Biochemist: A tyrosine on one of the target's helices, flanked by two aspartates, marks this site on a DNA-packaging protein from Eubacteriales. The binder is an antibody Fv.

Target sequence: MLEKIKLSMRITHNKLDYDISANIDACLCDLTRVGVVTAEKENDPLIIKSAELYCKWQYNYDGGAERYERAYVALRDSLSLCGDYNAK

Starting design: VH: QVQLVQSGAEVKKPGSSVKVSCKASGGTLNNYKIGWVRQAPGQGLEWVGSVFPLRGSTNYARKFQGRVTITADKSSNIAYMELTSLRFEDTAVYYCARMEKYPPGPGQGIRDYGLGVWGQGTTVTVSS VL: QSALTQPPSASGSPGQSVTISCTGTYNDGIDLDYVSWYQQHAGKVPKLMIFEVSKRPSGVPDRFSGSKSGNTASLTVSGLQAEDEADYYCSSIDLKDQATVFGGGTKLTVL

Structural biologist: Every structure and binding effect here comes from computation, not experiment. Binder residues carry HC or LC, for heavy or light chain, numbered sequentially along each; unlabelled residues are the target's. Initially, the LC surrounds that tyrosine, Tyr18, while the HC covers Asp25 through Cys29.

Biochemist: Is HC R55H/G109S good or bad for binding?

Structural biologist: Very bad, by prediction. HC Arg55 forms salt bridges with Asp25 and Glu42, which a shorter, mostly neutral histidine would struggle to replace, and HC Gly109 grazes Gln58. The mutant has no reliable pose, and neither swap can be blamed alone.

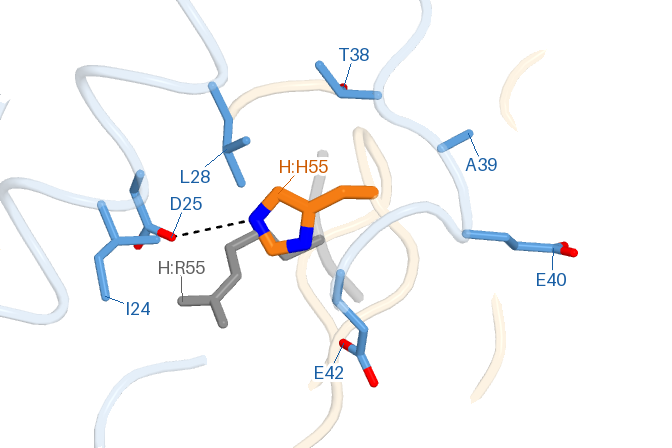
HC R55H near Asp25, Leu28 and Glu42, with the old side chain gray, the new one orange and target residues blue. In every panel, a dashed line is a polar contact in that particular model; the description keeps to bonds found in a majority of the models.

Biochemist: Does HC G109Y/LC I93F make the binder stick better?

Structural biologist: No, predicted binding is far worse. A ring replaces the glycine beside Gln58, and another replaces LC Ile93 against Tyr18. Crowding is conceivable, but the modelled placement is too uncertain to tell.

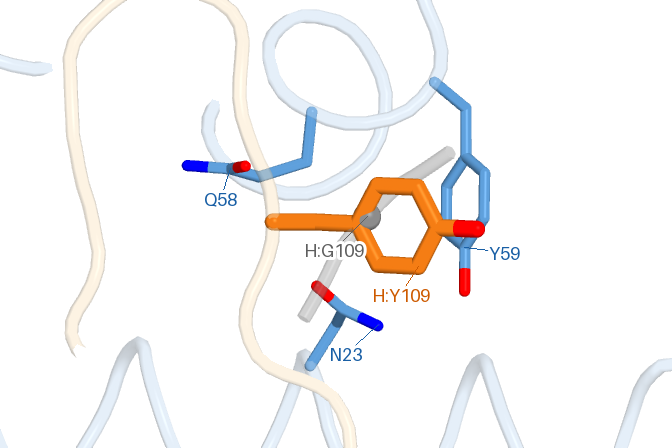
HC G109Y, laid onto the earlier design's pose, near Asn23, Gln58 and Tyr59.

Biochemist: Might LC I93F alone bind more poorly?

Structural biologist: Yes, poorer binding is expected. The isoleucine packs against Tyr18, but with phenylalanine no dependable pose emerges to explain the loss. The drop is smaller than the pair's, suggesting that HC G109Y adds harm there.

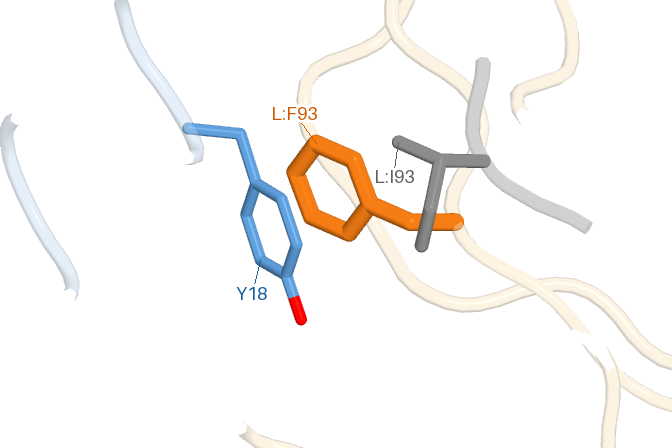
LC I93F beside Tyr18.

Biochemist: Does HC F52K/R55H lose or gain affinity?

Structural biologist: It loses predicted affinity. HC Lys52 makes a salt bridge with Asp25 but gives up the phenylalanine's packing on Cys29. HC His55 touches Leu28 and Thr38, without either of the arginine's salt bridges. Relocating the positive charge apparently fails to cover those losses.

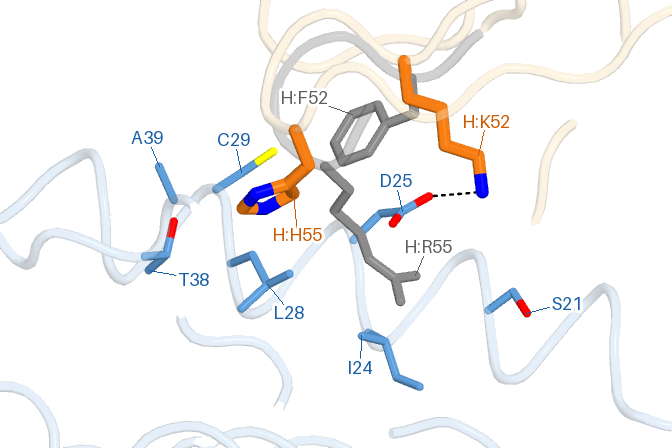
HC F52K/R55H around Asp25, Leu28, Cys29 and Thr38.

Biochemist: With HC P103K, does the binder hold on any differently?

Structural biologist: Yes, it holds on far better in the model. The proline in CDR-H3 has no steady contact, whereas lysine reaches Gln58 and donates a hydrogen bond. LC Gln98 also bonds to Ser21, though some packing on Ala26 and Leu28 goes. The added reach probably helps, as might freeing the backbone from proline. This becomes the current lead.

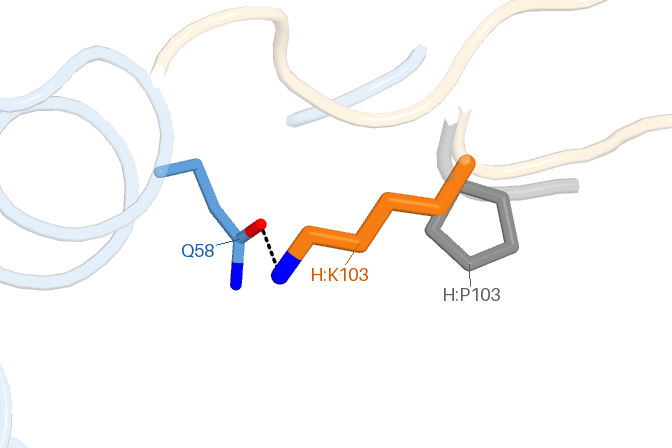
HC P103K beside Gln58.

Biochemist: Would LC Y34R hurt binding?

Structural biologist: No, it is predicted to help. The tyrosine packs on Tyr18 and Asp19 and hydrogen-bonds to the latter; arginine forms a salt bridge with Asp19 instead, plausibly a better match for that acid. HC Lys33 and HC Asp112 gain hydrogen bonds to Tyr18, and HC Leu54 regains Leu28. The current lead now carries both swaps.

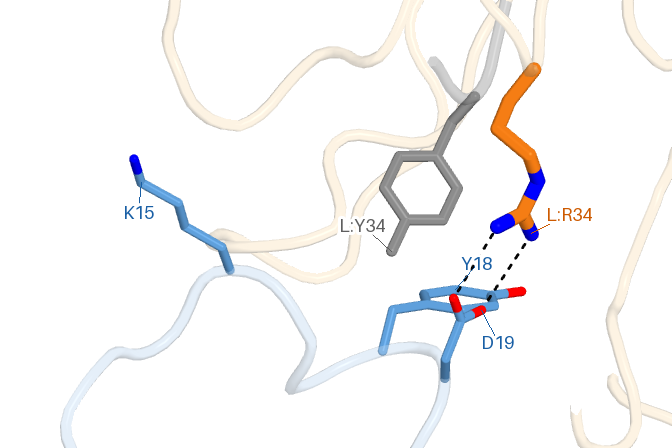
LC Y34R near Lys15, Tyr18 and Asp19.

Biochemist: Is HC R55Q/LC Q98K favorable or unfavorable?

Structural biologist: Unfavorable, the model says. Neutral HC Gln55 keeps Leu28 but loses both salt bridges. LC Lys98 only brushes Asp17 and Tyr18, where glutamine packs against them. Either change could be responsible.

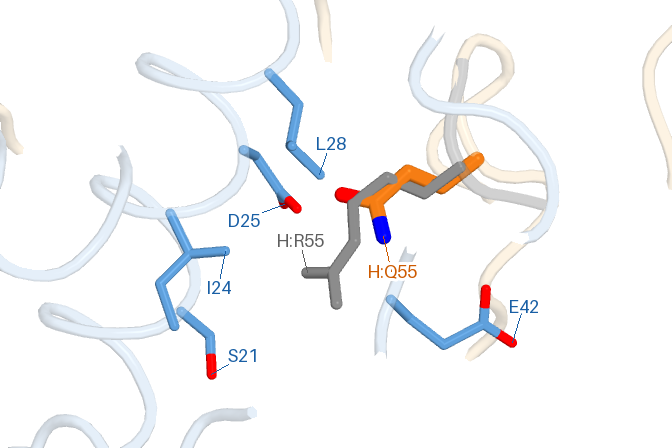
HC R55Q near Asp25, Leu28 and Glu42.

Biochemist: Does HC F52R/R55Y improve the grip?

Structural biologist: No, the computed grip weakens. HC Arg52 pairs with Asp25 and bonds to Tyr18's backbone, while HC Tyr55 packs on Ser21 and Ile24 and bonds to Leu2's backbone. But these positions abandon Cys29, Leu28 and Glu42, which may matter more than the new contacts.

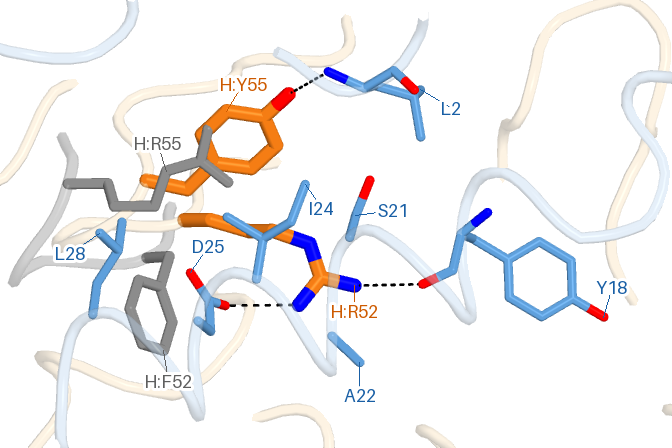
HC F52R/R55Y among Leu2, Tyr18, Ser21, Ile24 and Asp25.

Biochemist: Should we expect poorer binding from LC L95F?

Structural biologist: No, predicted binding is similar. The leucine rests against Tyr18, whereas phenylalanine merely skims Asn14, and LC Tyr26 picks up Lys15. That looks like an even trade, and the leucine stays.

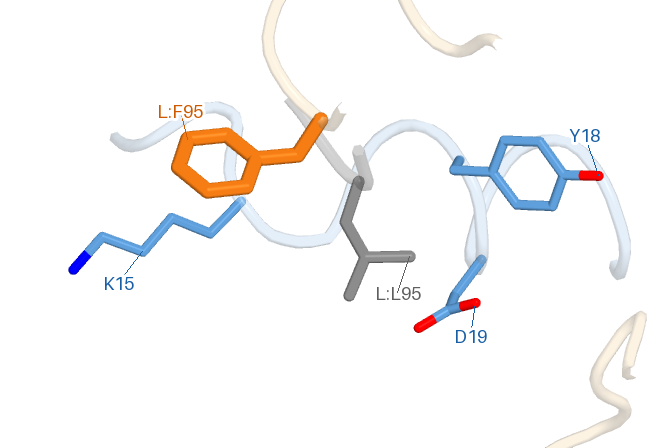
LC L95F near Lys15, Tyr18 and Asp19.

Biochemist: Does affinity rise or fall with HC N31F/K101R?

Structural biologist: It is predicted to rise. HC Phe31 extends the asparagine's Cys29 contact to Thr32, offering a broader nonpolar face. HC Arg101 lightly touches Ala22, Asp25 and Cys29, where lysine has no steady partner, and HC Ile110 settles against Asn23, Ala26 and Gln58. The credit cannot be divided, and both swaps join the current lead.

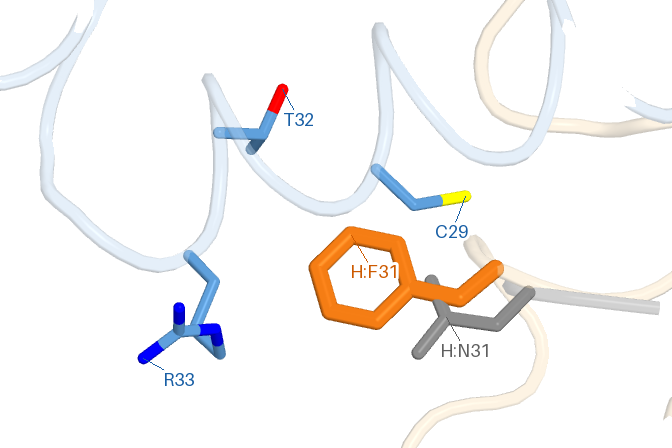
HC N31F beside Cys29, Thr32 and Arg33.

Biochemist: Does HC F52T change the hold?

Structural biologist: Yes, the modelled hold is far weaker. Phenylalanine lies across Asp25 and Cys29; little threonine scarcely reaches Asp25. Contacts from HC Asp112 and LC Gln98 to Tyr18 also vanish. HC Arg101 gains a salt bridge with Asp25, but charge apparently cannot replace the ring's packing.

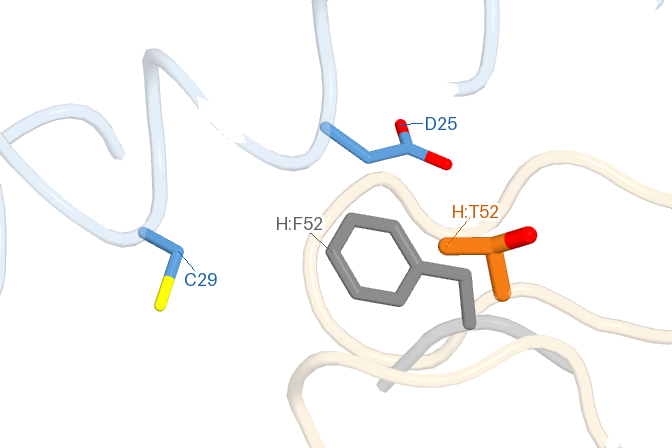
HC F52T beside Asp25 and Cys29.

Biochemist: Would HC Q108M weaken binding?

Structural biologist: No real effect is predicted. Glutamine and methionine both just graze Gln58 and Tyr59, so polarity probably matters little here. The current lead stands.

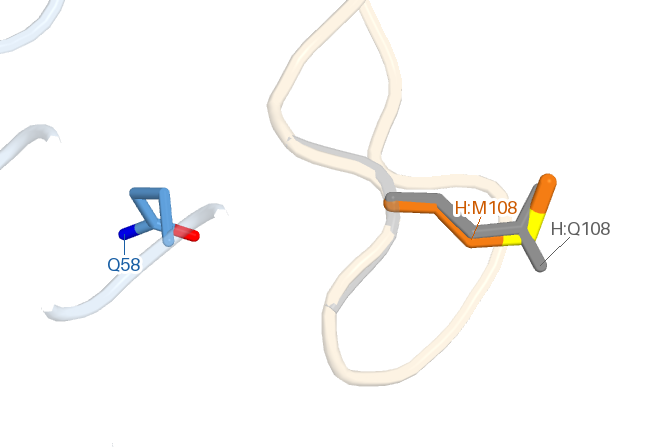
HC Q108M beside Gln58.

Biochemist: Good or bad for binding: HC K103R/G107L?

Structural biologist: Bad, according to the prediction. HC Arg103 preserves the hydrogen bond to Gln58, and HC Leu107 packs on Asn60 and Ala65, where glycine only skirts Gln58 through Asn60. However, HC Ile110 loses Asn23 and Gln58. The added bulk may shift the loop, though neither swap is tested alone.

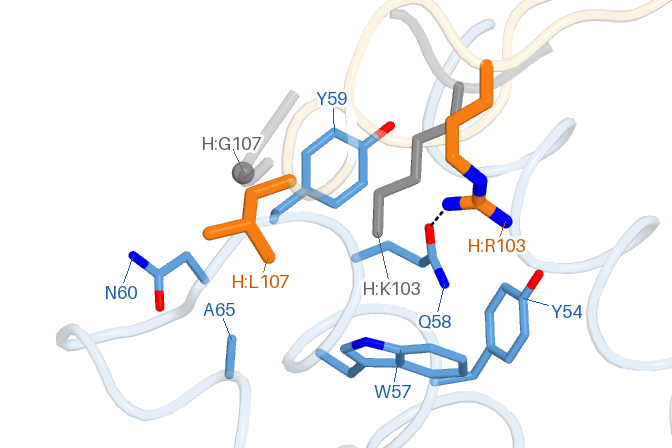
HC K103R/G107L near Gln58, Tyr59, Asn60 and Ala65.

Biochemist: Does LC I93Y make it stick better?

Structural biologist: No, computed binding stays roughly level, and the swap is not kept. Tyrosine packs on Tyr18 as isoleucine does, although HC Lys33, HC Asp112 and LC Gln98 lose their contacts there. So a ring can fit. The contacts don't explain why phenylalanine fares worse, in an earlier background.

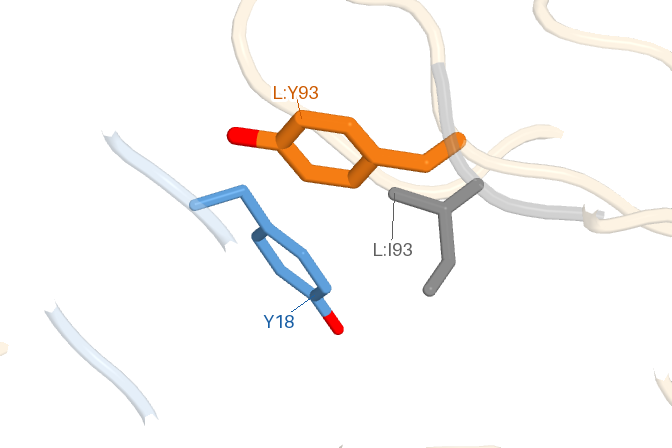
LC I93Y beside Tyr18.

Biochemist: Might HC L54Y bind more poorly?

Structural biologist: Yes, much poorer binding is expected. Leucine nestles against Leu28, Cys29 and Thr32. Tyrosine keeps Leu28 and hydrogen-bonds to Thr32 and Thr38, but loses Cys29, while HC Ile110 slips off Asn23 and Gln58. This patch seems to prefer a compact nonpolar group.

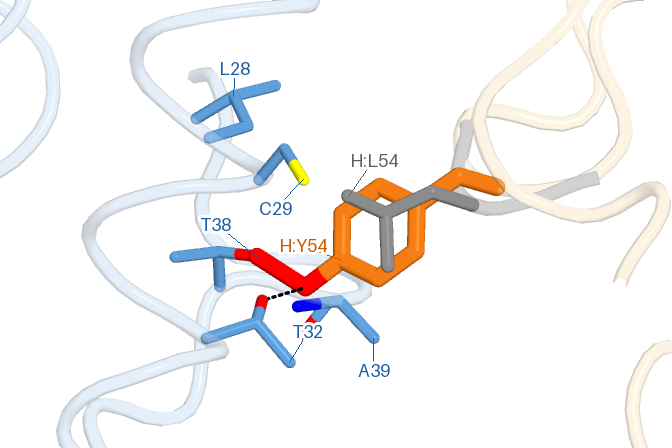
HC L54Y among Leu28, Cys29, Thr32 and Thr38.

Biochemist: Does HC G107N gain or lose affinity?

Structural biologist: Neither, in the model. Asparagine adds packing on Asn60, while HC Lys33 and HC Asp112 lose their hydrogen bonds to Tyr18. A modest side chain seems tolerated, with no net benefit.

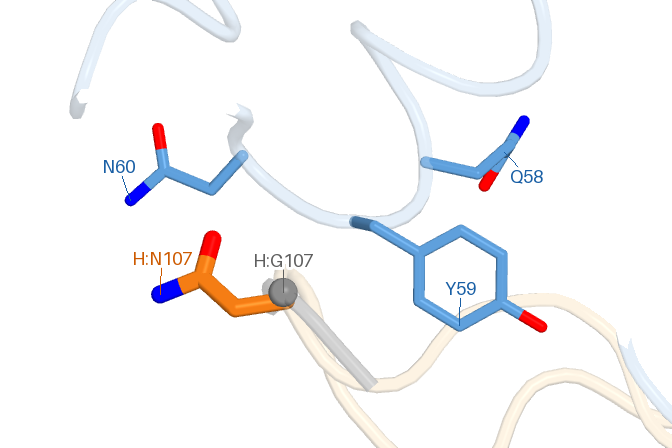
HC G107N near Gln58, Tyr59 and Asn60.

Biochemist: Which design comes out best overall?

Structural biologist: The one carrying HC N31F/K101R/P103K and LC Y34R. It is predicted to bind far better than the start, with a confidently modelled interface.

Final design: VH: QVQLVQSGAEVKKPGSSVKVSCKASGGTLNFYKIGWVRQAPGQGLEWVGSVFPLRGSTNYARKFQGRVTITADKSSNIAYMELTSLRFEDTAVYYCARMERYKPGPGQGIRDYGLGVWGQGTTVTVSS VL: QSALTQPPSASGSPGQSVTISCTGTYNDGIDLDRVSWYQQHAGKVPKLMIFEVSKRPSGVPDRFSGSKSGNTASLTVSGLQAEDEADYYCSSIDLKDQATVFGGGTKLTVL

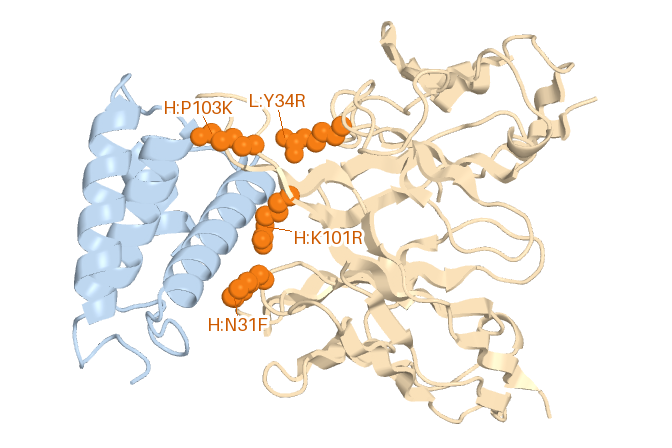
The final complex, with the target pale blue, the binder pale orange and side chains that differ from the start as orange spheres.

Biochemist: What does this target want from a binder?

Structural biologist: The predictions favor nonpolar cover along Leu28, Cys29 and Thr32: rings at HC 31 and HC 52, and leucine at HC 54. They favor arginines facing the acids, HC Arg55 for Asp25 and Glu42 and LC Arg34 for Asp19. HC Lys103 supplies a long hydrogen-bond donor for Gln58, while HC Gly109 bonds to that residue backbone to backbone and HC Ile110 packs alongside. Tyr18 takes packing from LC Ile93 and LC Gln98, though its hydrogen bonds appear negotiable.

They disfavor shrinking HC Phe52, tyrosine at HC 54 and phenylalanine at LC 93. Every mutant replacing HC Arg55 or HC Gly109 also fares worse, though always with a second swap. Above all, avoid trading the packing around Cys29 for extra polar contacts.